# An antibody Fv against a DUF5348 domain

The site on this DUF5348 domain-containing protein from Bacillota posed a mixed chemical problem. Hydrophobic strand residues lay beside glycines and acidic loops, so a binder had to cover nonpolar surface while accommodating charges and polar backbone.

Target sequence: MFGILIFNGDRPDIALEDGTLYGGLHCGDCFRYYADGWLHVRLEYNEDEWVLVCHENPIPIKYGTQVNL

Starting antibody: VH: EVQLEESGGGLVTPGGSLRLSCAASGYTFSKSGMSWVRQTPEKRLEWVAFIRKDGSKKSYPDTVKGRFTISRDDAKNTLYLQMSSLQSEDTAMYYCTRIGWIGIAYWGRGTTLTVSS VL: QAVVTQESALTTSPGETVTLTCRSSTGAIVDGLVVNWVQEKPDHLFTGLIGAFGKRQAGVPVRFSGSLIGGKAALTITGAQTEDEAIYFCALLLRRQWVFGGGTKLTVL

Structure prediction before any mutation:
Amino acid sequence: MFGILIFNGDRPDIALEDGTLYGGLHCGDCFRYYADGWLHVRLEYNEDEWVLVCHENPIPIKYGTQVNL
Amino acid sequence: EVQLEESGGGLVTPGGSLRLSCAASGYTFSKSGMSWVRQTPEKRLEWVAFIRKDGSKKSYPDTVKGRFTISRDDAKNTLYLQMSSLQSEDTAMYYCTRIGWIGIAYWGRGTTLTVSS
Amino acid sequence: QAVVTQESALTTSPGETVTLTCRSSTGAIVDGLVVNWVQEKPDHLFTGLIGAFGKRQAGVPVRFSGSLIGGKAALTITGAQTEDEAIYFCALLLRRQWVFGGGTKLTVL
């Protein structure tokens, strides 16, 4: 399912194509994330911030980015 | 042109039930999530219900959970709000809204519910 | 329960720039939070203006812009016009629920 990565006030979440929410993403969740091509990422919480992990490297989340689960 | 037309409002005594309808046109109804939003006599806006395009998920605030049920009939391009155990605090203008990607872009004209003795 | 607070009323003049603000009781409105702006005109005519990430809805004049300023959401009208006299609501998507502000009555004199 396709959507846009948002912060729902508690955690990262996905605004779905129909305008509703996925319902919250959790640590260890894997999905595709568009950054000059589709990346496979895992969501993690690193002490004081949410980050994505791609090929073992953390990258900052850019909210508004297209995602696919 | 997107058009949303609510109906079914009226006067109800406390504890009563009523079903609102919203006829949708001008877009592919089955591809959009839909919601109900109400405006109280004090002019406050309150979200009341959301439904996903495929009906697989419905959500409500605690103020109406258990009393209100949102539903959709894609064959009829119609959104419903079934309300029960109505209270005076439910008195409001009820609006049908079409949810677009990350926004509440299209609103109906509303239908009035009055709950009083 | 989250409370979303807006100015009760603001007055501006045609051609002026005015900024309406929206604040959450749960904390600063941070990047990634979904903020919407909605306009109400008489009689009960509601129109979505700004969706997430400052995106203008179809048909909305470019003088309307949404941003985040100092932990608040802001709606800026650059070059206000007399037809902009309306009530403006912000809505925040907090913990999967839309929470509306109390609305700002904008008067254009």

Numbering is sequential along each chain, not by an antibody convention. Every structure and every effect on binding described here came from computation rather than experiment. Each mutant was compared with the parent, meaning the best design up to that point.

## The heavy chain around target D18 to T20

With heavy-chain I99V introduced, predicted binding improved. In CDR-H3, isoleucine had packed against target G19, whereas valine only grazed D18 and G19. Heavy-chain F50 gained packing on G19, while heavy-chain R52 and light-chain R96 lost hydrogen bonds to the target backbone. The shorter side chain may have let the loops settle differently. V99 was carried forward.

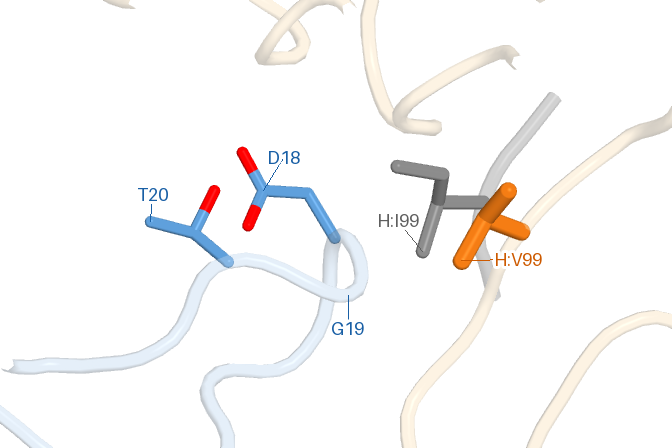
Heavy-chain I99V beside target D18, G19 and T20, with the old side chain gray, the new one orange and target residues blue. In every panel, a dashed line is a polar contact in that particular model; the description keeps to bonds found in a majority of the models.

Heavy-chain R52S, in CDR-H2, far outperformed the parent in the prediction. Arginine had rested on target T20. Serine only brushed D18 and T20, and heavy-chain K57 took up packing on T20. Removing a long, flexible side chain plausibly relieved crowding, and S52 was kept.

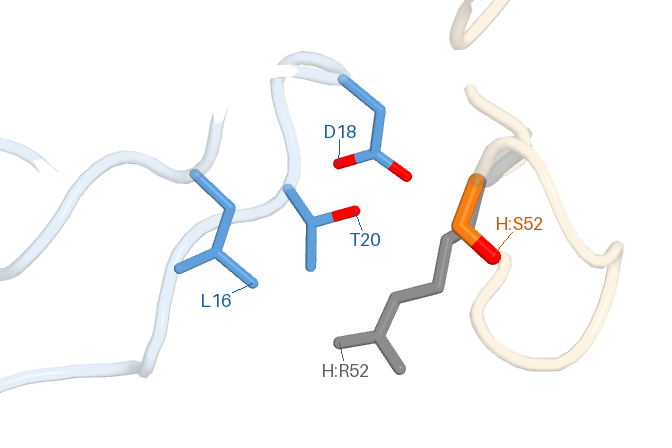
Heavy-chain R52S with target L16, D18 and T20.

Heavy-chain G33E, in CDR-H1, was predicted to reduce affinity sharply. Glycine had made a backbone-to-backbone hydrogen bond with target D18; glutamate packed on G19 instead. Heavy-chain K53 lost its backbone bond to D18, and heavy-chain W101 lost its bond to E17 and its packing on G3. New polar contacts from heavy-chain K53 and K57 did not compensate. The added bulk, carrying negative charge toward an acidic loop, probably disturbed the backbone pairing.

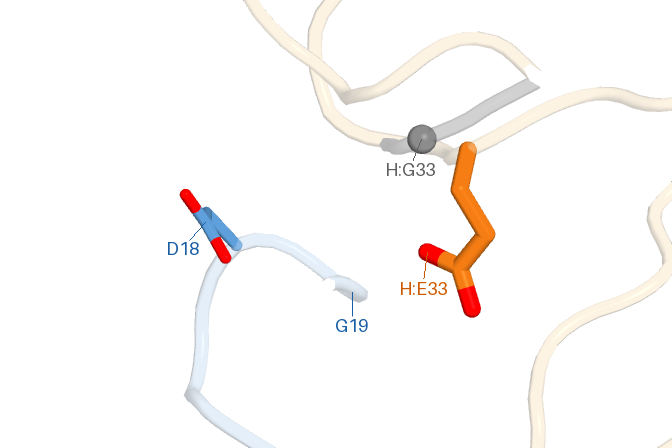
Heavy-chain G33E with target D18 and G19.

## The light-chain loops

The computed effect of light-chain L33H, F53D, L93I and L94F together was a large reduction in binding. H33, I93 and F94 all packed on the target, but D53 held no stable contact where phenylalanine had covered target I6, Y63 and G64. A carboxylate suits that largely nonpolar patch poorly, although its share of the loss was not isolated.

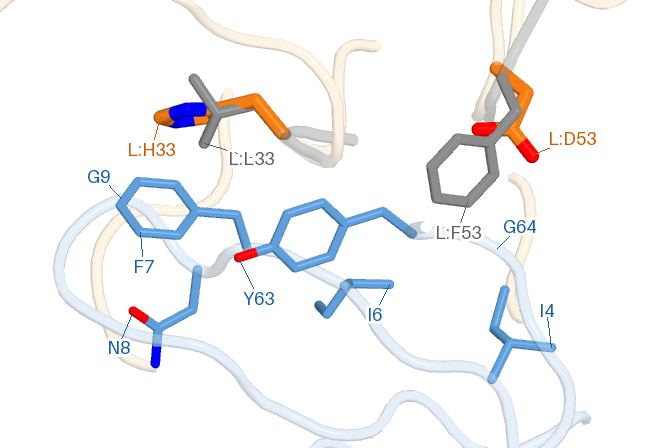
Light-chain F53D and L33H with target I6, F7, G9, Y63 and G64.

When light-chain R96G was introduced in CDR-L3, predicted binding improved. Arginine had packed on target L21, which glycine scarcely reached. The contacts did not explain the gain, though a charged side chain may have been costly beside leucine. G96 joined the parent.

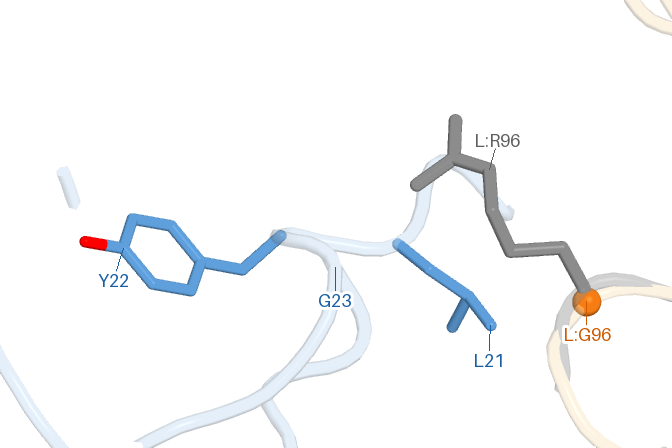
Light-chain R96G with target L21, Y22 and G23.

Light-chain Q57E matched the parent in predicted binding and was not retained. Neither residue at this CDR-L2 position engaged the target consistently, so the new charge had no evident partner.

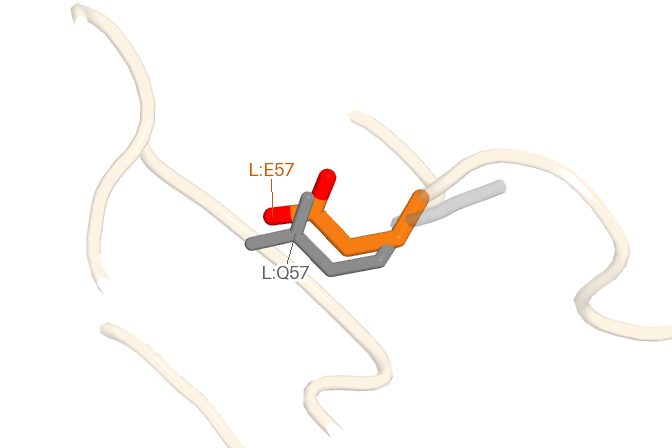
Light-chain Q57E, with no target residue near enough to draw.

## CDR-H3 and the surrounding loops

Heavy-chain A105G was modelled as affinity-neutral. This CDR-H3 position made no lasting target contact with or without its methyl group, and alanine stayed.

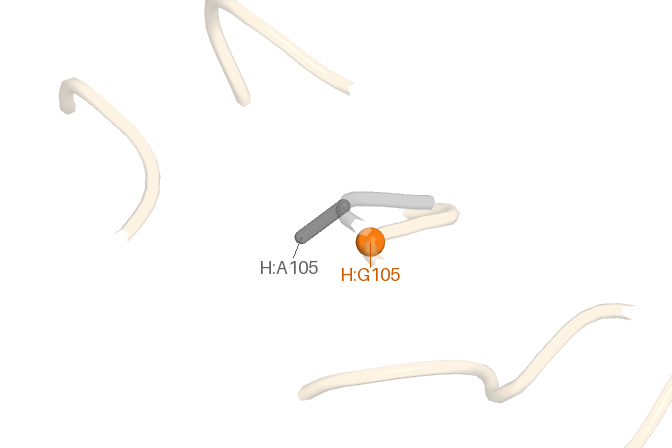
Heavy-chain A105G, with no target residue within drawing range.

The predicted effect of heavy-chain I102V was also neutral. Isoleucine had packed on target A15 in the starting design but no longer did so in the parent, and valine found no stable contact either. The parent was unchanged.

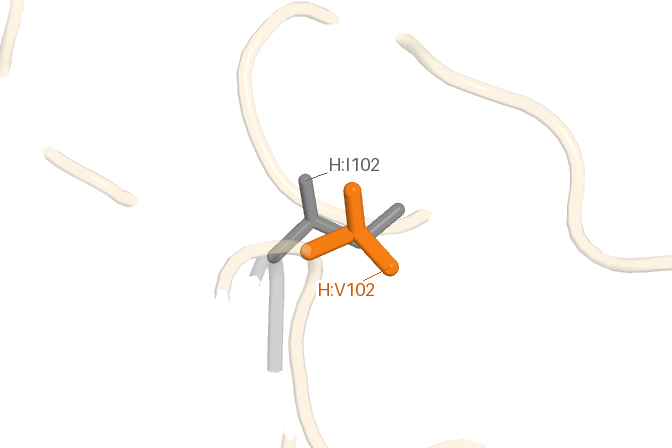
Heavy-chain I102V, with no target residue close enough to show.

With heavy-chain F50L and V99T plus light-chain L33G and R95W, predicted binding fell steeply. Heavy-chain L50 kept target T20 but lost G19, while T99 gained a hydrogen bond to the D18 backbone. Light-chain G33 gave up most of the contact with target F7, and W95 kept the backbone bond to N8 but lacked arginine's salt bridge to D10. Thinner packing on both chains may have outweighed the new polar contacts, but no replacement could be singled out.

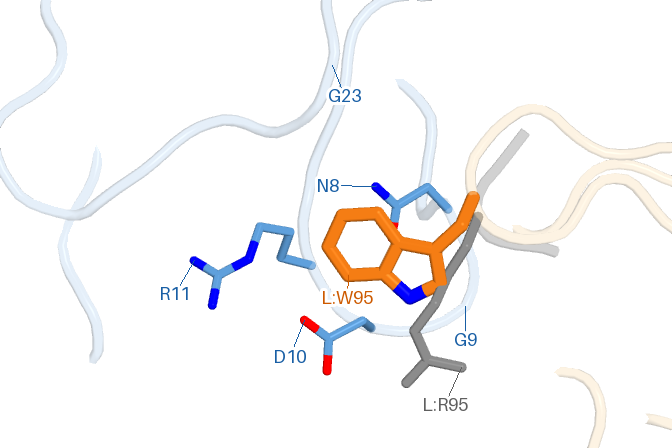
Light-chain R95W with target N8, G9, D10 and R11.

Heavy-chain G100H stood level with the parent in the prediction. Histidine packed on target E17, which glycine had only skimmed, and heavy-chain I102 gained packing on A15 and G19. The extra contact brought no clear benefit, so glycine remained.

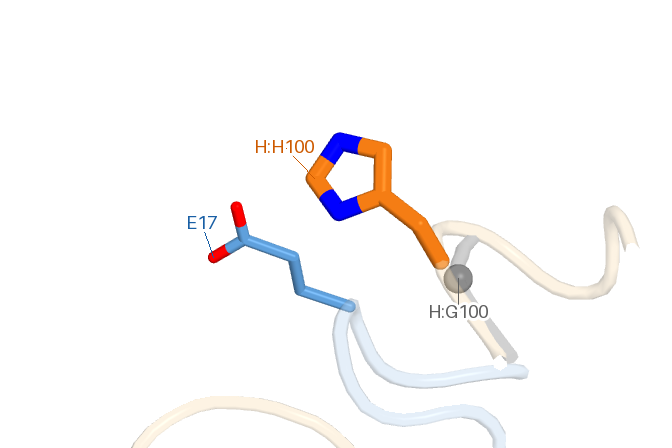
Heavy-chain G100H with target E17.

Heavy-chain K53N was predicted to leave affinity about the same and was not adopted. Asparagine preserved both the packing on target D18 and the hydrogen bond to it. That bond used the binder's backbone, which probably made lysine's charge dispensable.

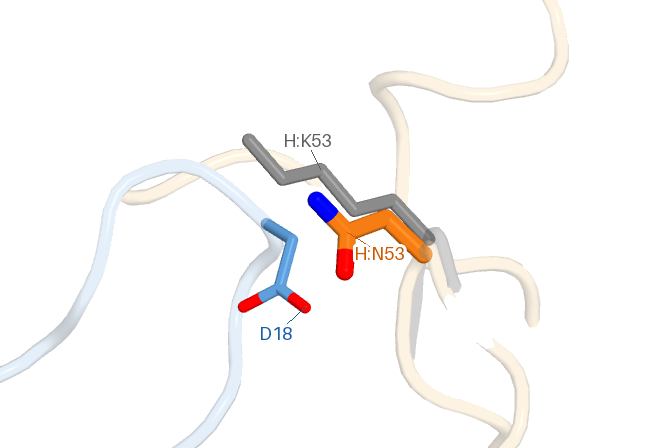
Heavy-chain K53N with target D18.

The computed effect of heavy-chain F50Y and S52W with light-chain F53W and L94F was a severe loss of binding. The mutant could not be placed reliably on the target, so its contacts were unknown. All four side chains grew, suggesting crowding near target G19 and T20 or along the light-chain surface.

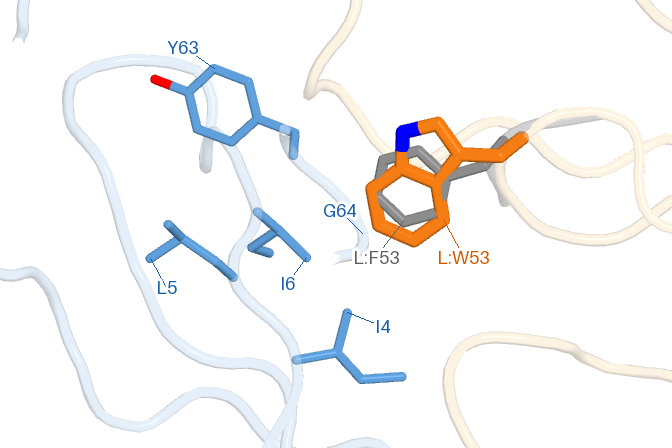
Light-chain F53W with target I4, L5, I6, Y63 and G64.

When heavy-chain K57S, G100H, I102V and G103D were introduced together, predicted binding improved. S57 loosened the contact with target T20, H100 packed on E17, V102 grazed A15, and D103 had no stable partner. Heavy-chain W101 gained packing on A15, while light-chain F53 lost I6. G100H and I102V had each been neutral alone, so the gain presumably came from the other two replacements or from the combination. All four were carried forward.

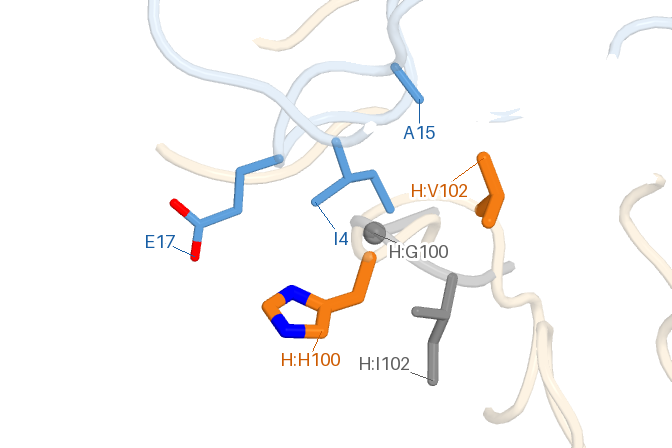
Heavy-chain G100H and I102V with target I4, A15 and E17.

## The loops facing target F7, N8 and D18

Light-chain R95A, in CDR-L3, matched the parent in predicted binding and was not kept. Arginine's earlier salt bridge to target D10 was already absent, and alanine preserved the backbone-to-backbone bond with N8. Heavy-chain W101 added a backbone bond to G19 without clear benefit.

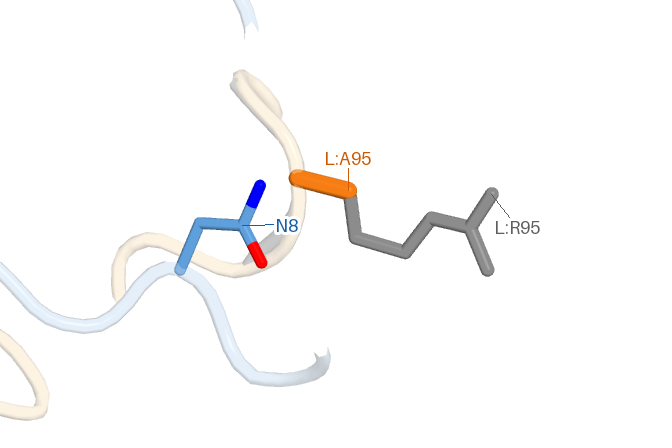
Light-chain R95A with target N8.

Light-chain G32L, in CDR-L1, was predicted to be strongly affinity-reducing. Glycine's backbone had paired with that of target F7. Leucine held no stable contact, and light-chain V30 and L33 also lost their packing on F7. The loop probably needed glycine's small size or backbone freedom to lie against this strand.

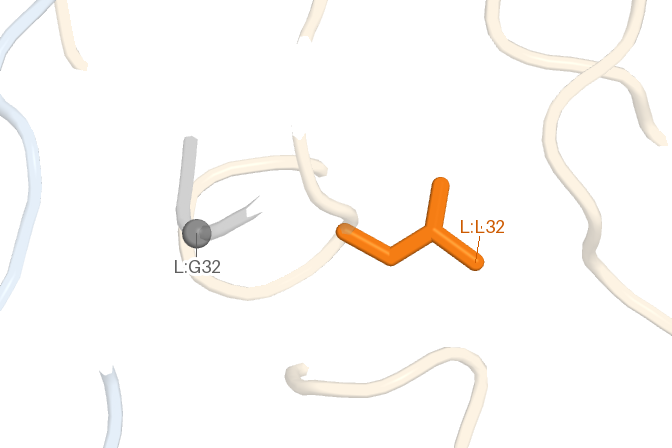
Light-chain G32L, with the old binder laid onto the new pose and no target residue near enough to draw.

The predicted effect of heavy-chain F50L with light-chain G32F, L33M and L93P was a large reduction in binding. No dependable pose emerged. The replaced residues had contacted target G19, T20, F7, N8 and L21. Losing light-chain G32 was a plausible cause, given the leucine mutant, but the other replacements may have contributed.

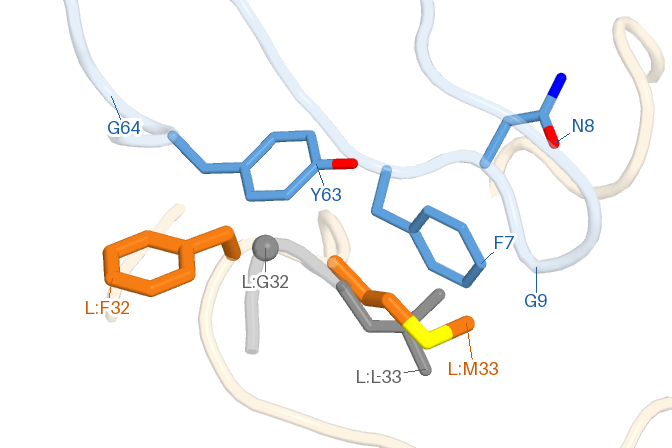
Light-chain G32F and L33M with target F7, N8, G9, Y63 and G64.

With heavy-chain G33L and F50Y plus light-chain G32A and R95P, predicted binding was far worse, and the pose was again uncertain. Three of these positions had made backbone bonds, to target D18, F7 and N8. Both glycines acquired side chains, and proline has no amide hydrogen to donate, so several pairings may have failed at once.

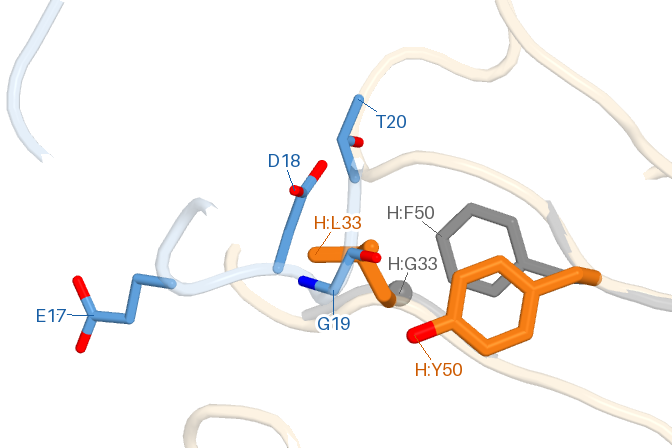
Heavy-chain F50Y and G33L, laid onto the earlier design's pose, with target E17, D18, G19 and T20.

Heavy-chain K53Y performed about as well as the parent in the prediction and was not retained. Like lysine and asparagine, tyrosine packed on target D18 and kept the backbone hydrogen bond, again suggesting that side-chain identity mattered little here.

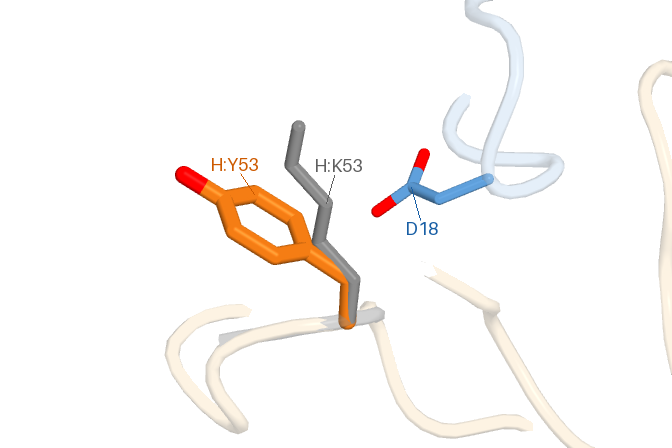
Heavy-chain K53Y with target D18.

## The whole interface

The best design carried heavy-chain R52S, K57S, I99V, G100H, I102V and G103D, together with light-chain R96G. It was predicted to bind far better than the starting antibody, with a confidently modelled interface.

Final antibody: VH: EVQLEESGGGLVTPGGSLRLSCAASGYTFSKSGMSWVRQTPEKRLEWVAFISKDGSSKSYPDTVKGRFTISRDDAKNTLYLQMSSLQSEDTAMYYCTRVHWVDIAYWGRGTTLTVSS VL: QAVVTQESALTTSPGETVTLTCRSSTGAIVDGLVVNWVQEKPDHLFTGLIGAFGKRQAGVPVRFSGSLIGGKAALTITGAQTEDEAIYFCALLLRGQWVFGGGTKLTVL

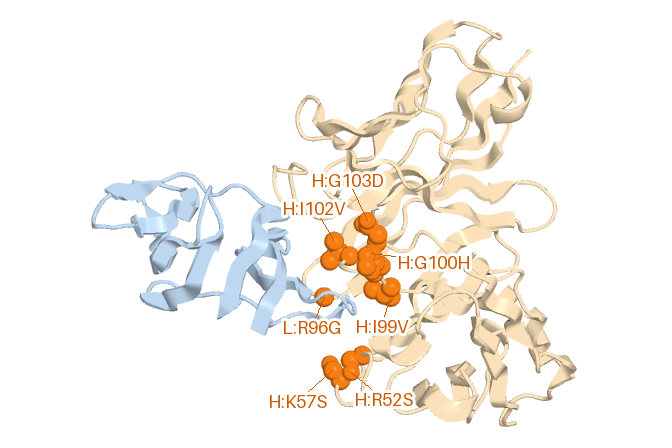
The final complex, with the target pale blue, the binder pale orange and the side chains that differ from the start as orange spheres.

The predictions favored close backbone pairing at two places: heavy-chain G33 with target D18, and light-chain G32 with target F7. Glycine was preferred at both. Heavy-chain 53 and light-chain 95 also bonded through their backbones, to target D18 and N8, but tolerated different side chains and did not need a positive charge.

Nonpolar side chains supplied most of the surrounding packing. Heavy-chain W101 covered target G3, I4 and A15 to E17 and paired with the E17 backbone, while heavy-chain F50 lay on G19 and T20. Light-chain V30 and L33 met target F7, V34 met I6, F53 met Y63 and G64, and L93 met L21. None of these was replaced alone, so the case for keeping them aromatic or aliphatic rested on contacts and, for some, on combined mutants.

The predictions also favored smaller residues: serine over arginine at heavy-chain 52, glycine over arginine at light-chain 96, and valine over isoleucine at heavy-chain 99. They argued against adding side chains at the two pairing glycines and, less directly, against enlarging several interface residues at once or placing an acid at light-chain 53.